Designing a minibinder against a ribonuclease P protein

The site on this target, the ribonuclease P protein component from Candidatus Berkelbacteria, poses a mixed chemical problem. Lysines and arginines lie among hydrophobic side chains on its helices and strands, so a partner has to accommodate positive charge while covering nonpolar surface.

Target sequence: MLAKNNRLRDKKTISYIFKNGKRTNGSFFSLIYLPANENNFKAVFLIAKKVSKKATRRNRIRRLLSEAVRLIQKEKNLPKINLVVRVLFDPKEVKLDNIKKDFEKCFEKLS

Starting binder, a helical protein of 87 residues: DELAELIEELGELLEEALERAEEIDDDELLEEYYEAIADAFDAKFIYENFIRNPSAYSDDEDDDEIREYIRSELEEAINALREALSQ

In silico complex, binder last:
């Protein structure tokens, strides 16, 4: 999981992002985001049951996304945004490095 | 207009789901709410893009097919919201 200070949990903020956020897509997920007032990166990962009906698989996908973001954080500053990540389909054979690269490409488009 | 009635119903359910989500403590139920909310905004976006620029669609498909696709998306999103709200 993401570190606590990088977890987006405030429900009013999440609702506001759904209503007003900018949208962009990666290969495996859709991003909805707004600049963060707290000058930090916060994210929530949404994995629909239509992606996988197995809760254990959805949790593995959530951990995969979290790890990809942590790897980016080790190399560079994360964008200062509140981010909703919506997984589009099960990344069955996709490797961690490919997820990391997809996030990096998306993050470059934000600037 | 049939799509206009669906988008109005979607908007009412979406606002109710957003309000009730703020009171949900159960993480699994909250994710179901957010899933339905996300699908509803996607369906709303598809409808709004069609209304704003119908010519972007007319060269590839006839209007009836495009409207049927949009209706299906709106109805699926409405059903997901109703299911979430029923819990």
């Amino acid at each position: 999981m993401l570190a606590k200070n990088n977890r987006l949990r405030d429900k009013k903020t999440i609702s506001y992002i759904f209503k007003n956020g900018k949208r962009t897509n990666g290969s495996f997920f859709s991003l909805i985001y707004l600049p963060a007032n707290e000058n930090n990166f916060k994210a929530v990962f949404l994995i629909a049951k239509k992606v996988s009906k197995k809760a254990t698989r959805r949790n593995r996908i959530r951990r995969l996304l979290s790890e990809a973001v942590r790897l980016i954080q080790k190399e560079k500053n994360l964008p200062k945004i509140n981010l909703v990540v919506r997984v589009l389909f099960d990344p069955k054979e996709v490797k961690l490095d490919n997820i990391k690269k997809d996030f990096e490409k998306c993050f470059e488009k934000l600037s | 207009d049939e799509l206009a009635e669906l988008i109005e119903e979607l908007g009412e359910l979406l606002e109710e789901a957003l309000e009730r989500a703020e009171e949900i403590d159960d993480d699994e139920l909250l994710e179901e709410y957010y899933e339905a909310i996300a699908d509803a905004f996607d369906a709303k976006f598809i409808y709004e893009n069609f209304i704003r620029n119908p010519s972007a669609y007319s060269d590839d498909e006839d209007d009836d097919e495009i409207r049927e696709y949009i209706r299906s998306e709106l109805e699926e999103a409405i059903n997901a919201l109703r299911e979430a709200l029923s819990q």

Nothing here has been tested at the bench, and all structures and binding effects come from computation. Each candidate is made from the best design so far, called the reference, and compared with it. At first the reference is the starting binder, which meets the target mainly through its second helix, with additions from the first helix and the connecting loop.

1. L18Y+A21Q is predicted to be very harmful. In the reference, the binder's Leu18 rests against target Ser15 and Lys19, while its Ala21, also in the first helix, only grazes target Lys11. The candidate has no reliable docked position. Both side chains grow and may crowd the target helix, but the blame cannot be divided between them.

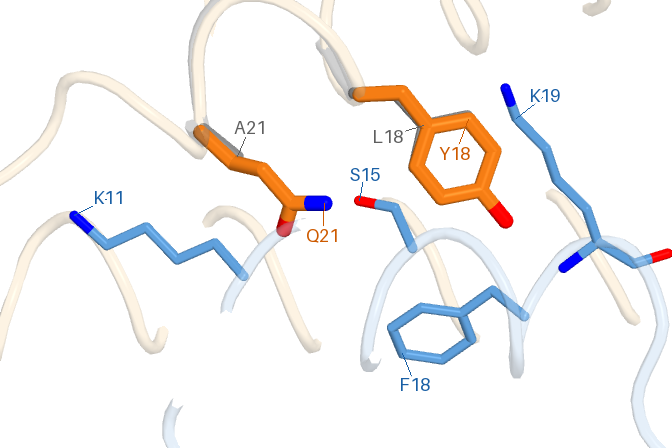
L18Y+A21Q laid onto the earlier design's pose near target Lys11, Ser15, Phe18 and Lys19, with old side chains gray, new ones orange and target residues blue. Here and below, any dashes link polar atoms that lie close in one sampled model; some don't hold up in repeat predictions, and the text doesn't count them.

2. Y34H, in the second helix, is also predicted to do great harm. The binder's Tyr34 lies against target Ile14, Phe18 and Leu46, a hydrophobic patch spanning a helix and a strand. With histidine there, the model cannot place the binder with confidence. The smaller, more polar ring is probably a poor cover for this patch.

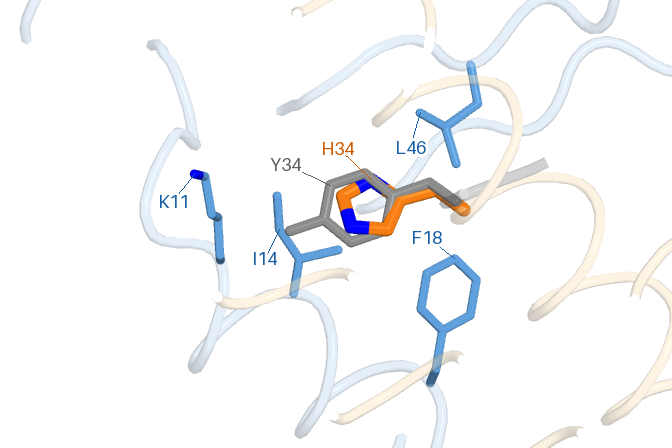
Y34H with target Lys11, Ile14, Phe18 and Leu46.

3. The prediction for E32Q is that it is harmless, with no gain either. Neither glutamate nor glutamine at this second-helix position holds a lasting contact with the target, so removing the charge appears to cost little. The reference stays.

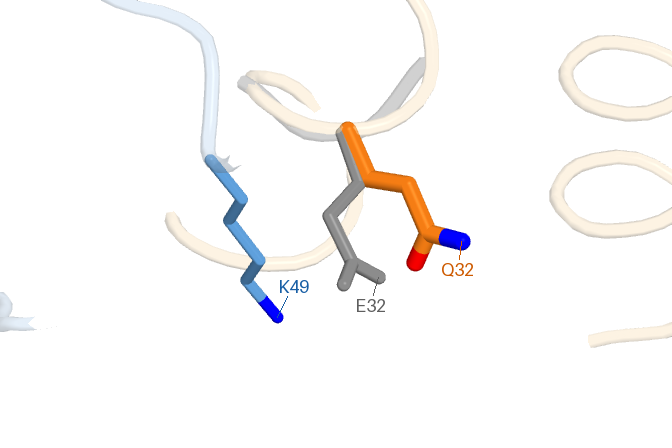
E32Q with target Lys49.

4. L30F+A38I comes out as severely harmful in the prediction. On the reference's second helix, Leu30 leans on target Lys11, and Ala38 sits against target Phe18 and Arg86. No trustworthy complex emerges for the candidate. The rigid ring at 30 or the branched isoleucine at 38 could be a poor fit, but neither change is tested alone.

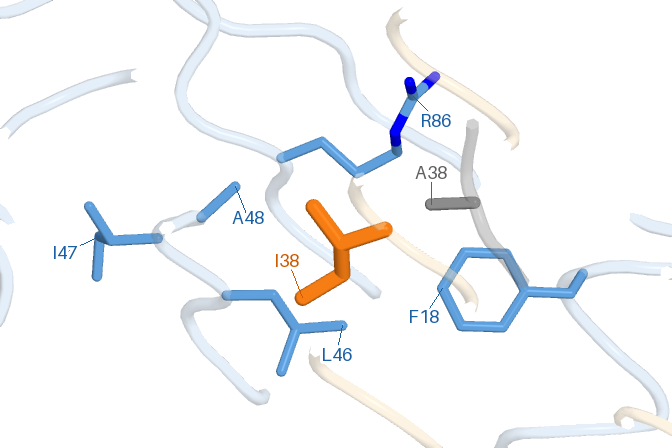
A38I with target Phe18, Leu46, Ile47, Ala48 and Arg86.

5. E22M+F45H is predicted to be helpful and becomes the reference. At the end of the binder's first helix, Glu22 lay against target Lys12. Met22 touches both Lys11 and Lys12 and makes a backbone hydrogen bond with Lys11, and its flexible nonpolar chain plausibly suits the hydrocarbon stems of these lysines. In the second helix, Phe45 had no persistent partner, whereas His45 hydrogen-bonds to the backbone of target Lys19.

The interface shifts elsewhere too. Binder Ala21 gains a backbone hydrogen bond to target Lys11, binder Glu28 pairs with Arg58, and binder Glu31 reaches Leu46. Meanwhile the binder's Leu18 leaves Ser15 and Lys19, and its Asp25 loses a salt bridge to Lys11. The credit belongs to the two changes jointly.

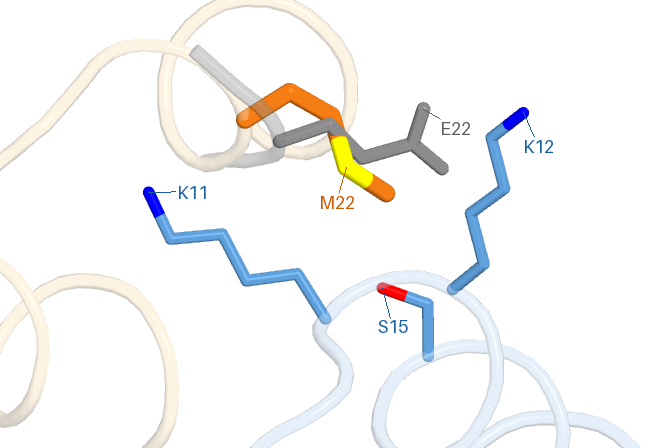
E22M with target Lys11, Lys12 and Ser15.

6. E35V brings a predicted benefit and is carried forward. In the reference, Glu35 of the binder's second helix touches target Ala48 and forms a salt bridge with Arg86. Valine keeps the Ala48 contact and gives up the ion pair. A compact nonpolar group may sit better beside alanine than a carboxylate, which is costly to strip of water. Even on so basic a target, a salt bridge can be expendable.

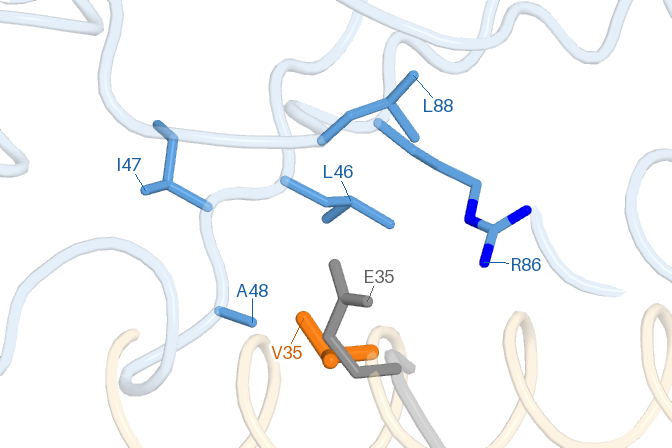
E35V with target Leu46, Ile47, Ala48, Arg86 and Leu88.

7. E28L+Y34H is expected to be harmful. Leucine at binder position 28, early in the second helix, loses the salt bridge to target Arg58 and finds nothing to replace it. His34 this time stays against target Ile14, Phe18 and Leu46, as the tyrosine did. The earlier result makes histidine suspect, though the lost ion pair may also contribute.

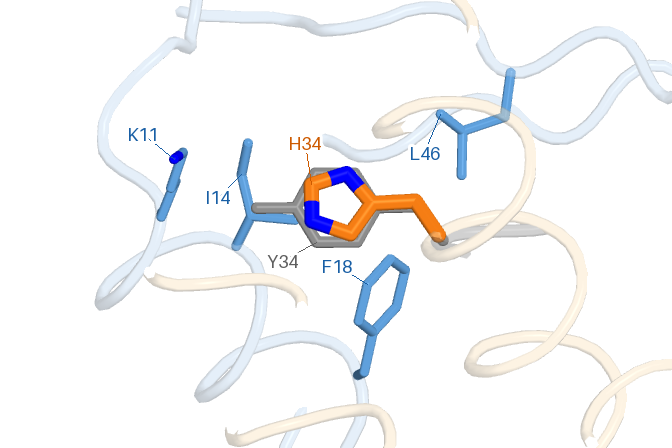
Y34H with target Lys11, Ile14, Phe18 and Leu46.

8. With Y34I, the predicted harm is large. The tyrosine's contacts with target Ile14, Phe18 and Leu46 give way to a complex too uncertain to interpret. Isoleucine is thoroughly hydrophobic, so that property alone seems insufficient here. It is shorter than tyrosine, and branches close to the helix backbone.

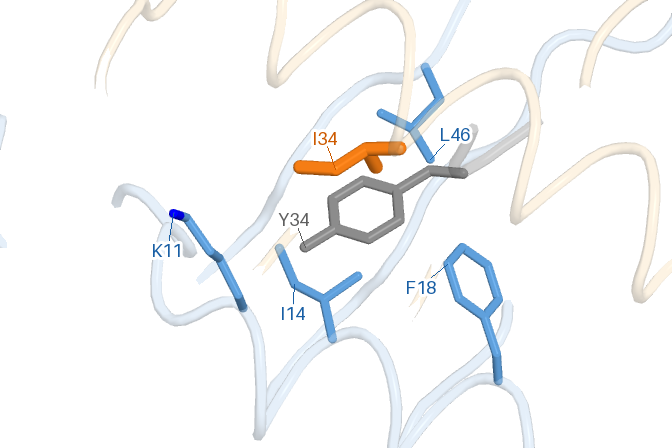
Y34I with target Lys11, Ile14, Phe18 and Leu46.

9. Y34L is likewise predicted to be very harmful. Leucine, usually comfortable in a helix, still meets target Phe18 and Leu46 but no longer reaches Ile14. Taken together, the histidine, isoleucine and leucine results suggest that the patch needs the length and broad aromatic face of tyrosine. None of them isolates the role of its hydroxyl.

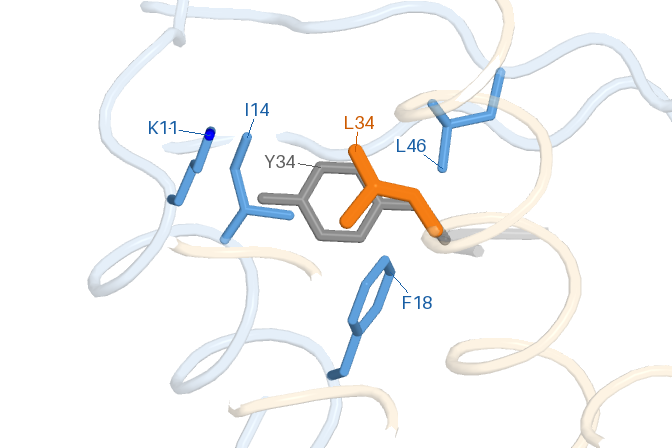
Y34L with target Lys11, Ile14, Phe18 and Leu46.

10. A38F is predicted to help, and this candidate takes over as the reference. The binder's Ala38 touched only target Phe18 and Arg86. Phenylalanine keeps both and extends across the target's strands to Ser30, Leu31, Ile32, Leu46 and Val84, apparently filling a largely nonpolar hollow that a methyl group left open. The failed candidate carrying Ile38 was therefore no proof that this position must stay small, since its shape differed and L30F came with it.

Around the ring, binder Leu18 regains target Ser15, binder Val35 meets Arg86, and binder His45 settles against Arg23. The binder's Asp42 loses its salt bridge to Arg86.

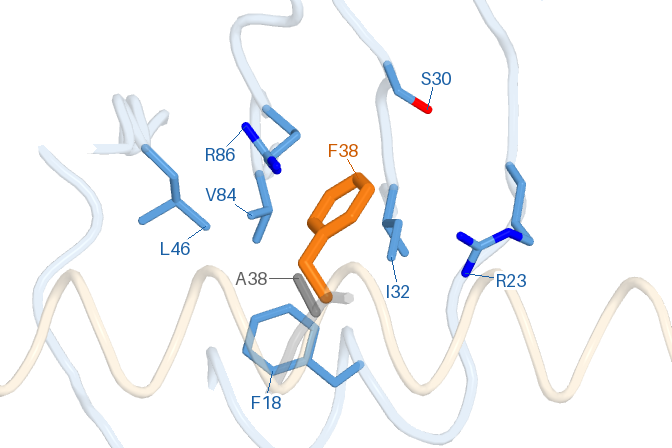
A38F with target Phe18, Arg23, Ser30, Ile32, Leu46, Val84 and Arg86.

11. D39M+Y69M is predicted to be harmless but no improvement, so it is not kept. Asp39 in the binder's second helix forms a salt bridge with target Arg86. Methionine lies along that arginine instead, and binder Asp42 takes up the ion pair. The binder also loses the contacts of its Leu18 with Ser15, Val35 with Arg86 and Phe38 with Leu46. Position 69, in the fourth helix, has no regular contact with the target before or after.

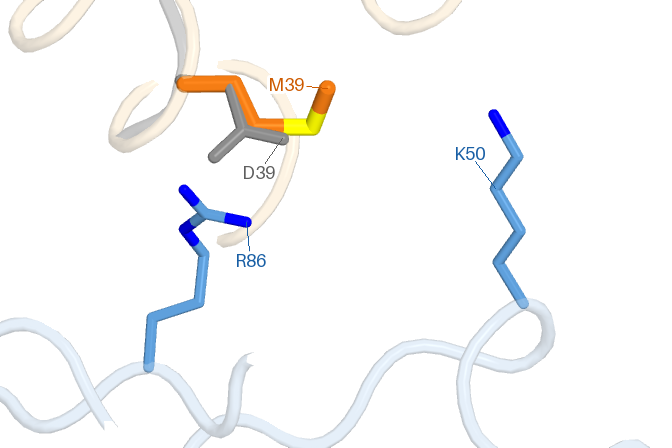
D39M with target Lys50 and Arg86.

12. For E31S+I37T, the model predicts harm. The binder's Glu31 does several jobs from the second helix: it lies against target Leu46 and Ile47, hydrogen-bonds to the Ile47 backbone and forms a salt bridge with Arg62. Serine, short and uncharged, merely brushes Ile47 and Arg62. At binder position 37, threonine keeps isoleucine's contact with target Phe18, though with a more polar surface. Losing the glutamate looks the likelier cause, but the two changes are not separated.

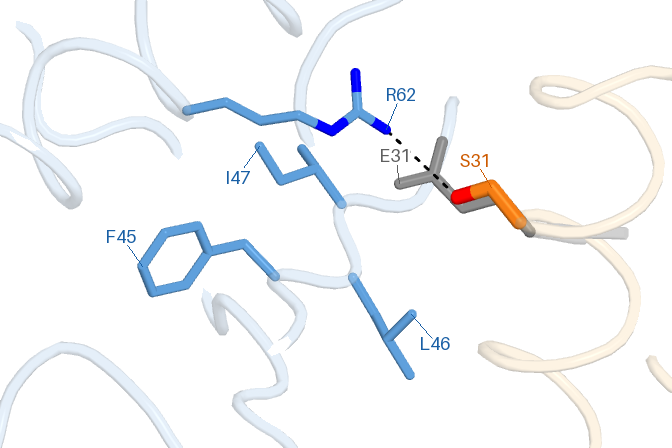
E31S with target Phe45, Leu46, Ile47 and Arg62.

13. D39M on its own is predicted to be neutral, and the reference stands. Methionine again trades the salt bridge for side-chain packing against target Arg86, binder Asp42 again steps in, and the same contacts are lost elsewhere. The neighboring acid may be compensating. The match with the earlier double change also suggests that Y69M contributed little.

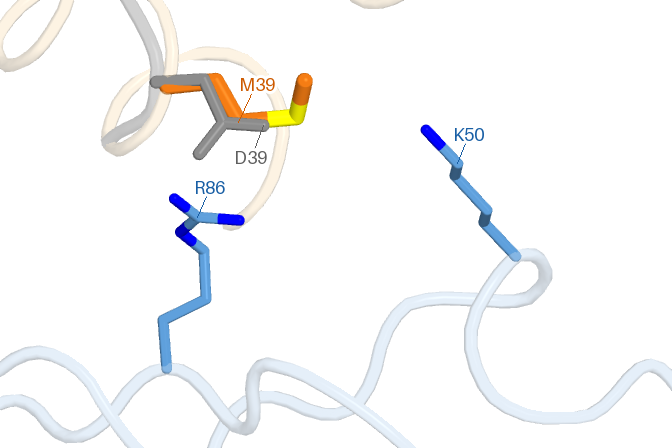
D39M with target Lys50 and Arg86.

14. E32N should be harmless, by the prediction, and is not adopted. In the present reference the binder's Glu32 does form a salt bridge with target Lys49, which the shorter, neutral asparagine scarcely reaches. That ion pair seems to be worth little, perhaps because water competes well for both charges.

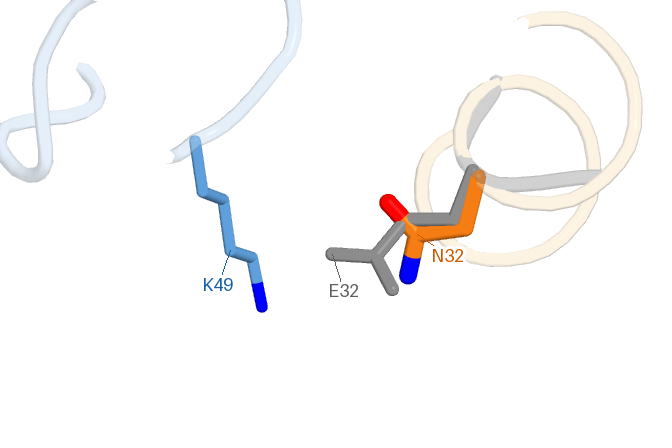
E32N with target Lys49.

15. G11V+N49S makes no appreciable predicted difference. Binder positions 11 and 49, in the first and second helices, do not engage the target consistently with either the old or the new side chains. The reference is retained.

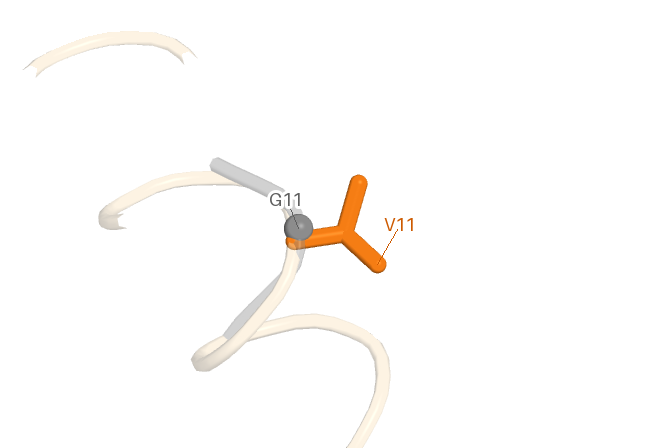
G11V, with no target residue near enough to be drawn.

16. E23R is predicted to be harmless and is left behind. Glutamate and arginine alike make only glancing contact with target Lys11 from this position in the binder's first helix. Charge reversal might seem risky near a basic surface, but the side chain is probably too peripheral to matter.

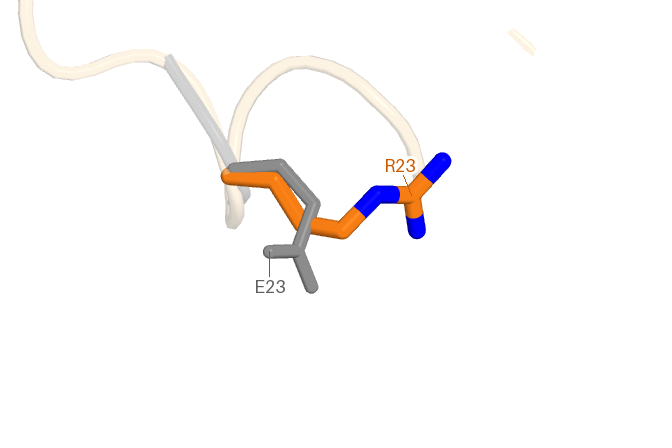
E23R, with no target residue within drawing distance.

The best design overall is candidate 10, which carries E22M+E35V+A38F+F45H. It is predicted to be far better than the starting binder, and its interface is modelled with confidence.

Final sequence: DELAELIEELGELLEEALERAMEIDDDELLEEYYVAIFDAFDAKHIYENFIRNPSAYSDDEDDDEIREYIRSELEEAINALREALSQ

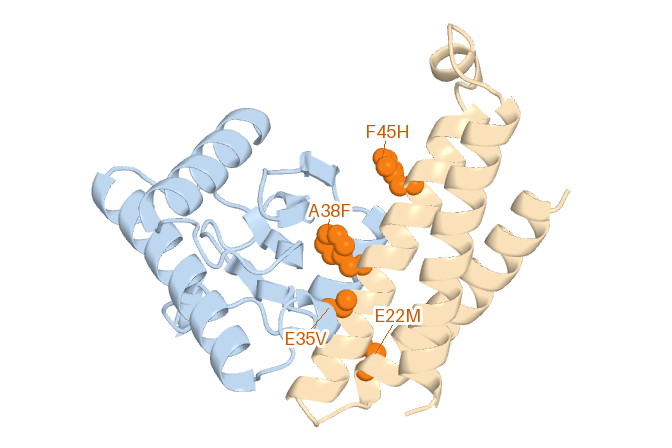
The whole final complex, with the target pale blue, the binder pale orange and the side chains that differ from the start shown as orange spheres.

For this target, the predictions favor an aromatic core on the binder's second helix: tyrosine at 34 over target Ile14, Phe18 and Leu46, and phenylalanine at 38 reaching the strands around Ile32 and Val84. The binder's Ile37 and Phe41 complete the cover of target Phe18, and valine is preferred to glutamate at 35, beside target Ala48. At the edges, binder Met22 by target Lys11 and Lys12 and binder His45 by target Arg23 are favored as a pair.

Acids appear useful at particular places. The binder's Glu31, which engages target Arg62 and the Ile47 backbone, and its Glu28, facing Arg58, are worth keeping, although each was replaced only alongside another change. The charges at binder positions 23, 32 and 39 look individually dispensable. The predictions argue most directly against smaller or aliphatic substitutes for Tyr34, and also against the paired enlargements L18Y+A21Q and L30F+A38I.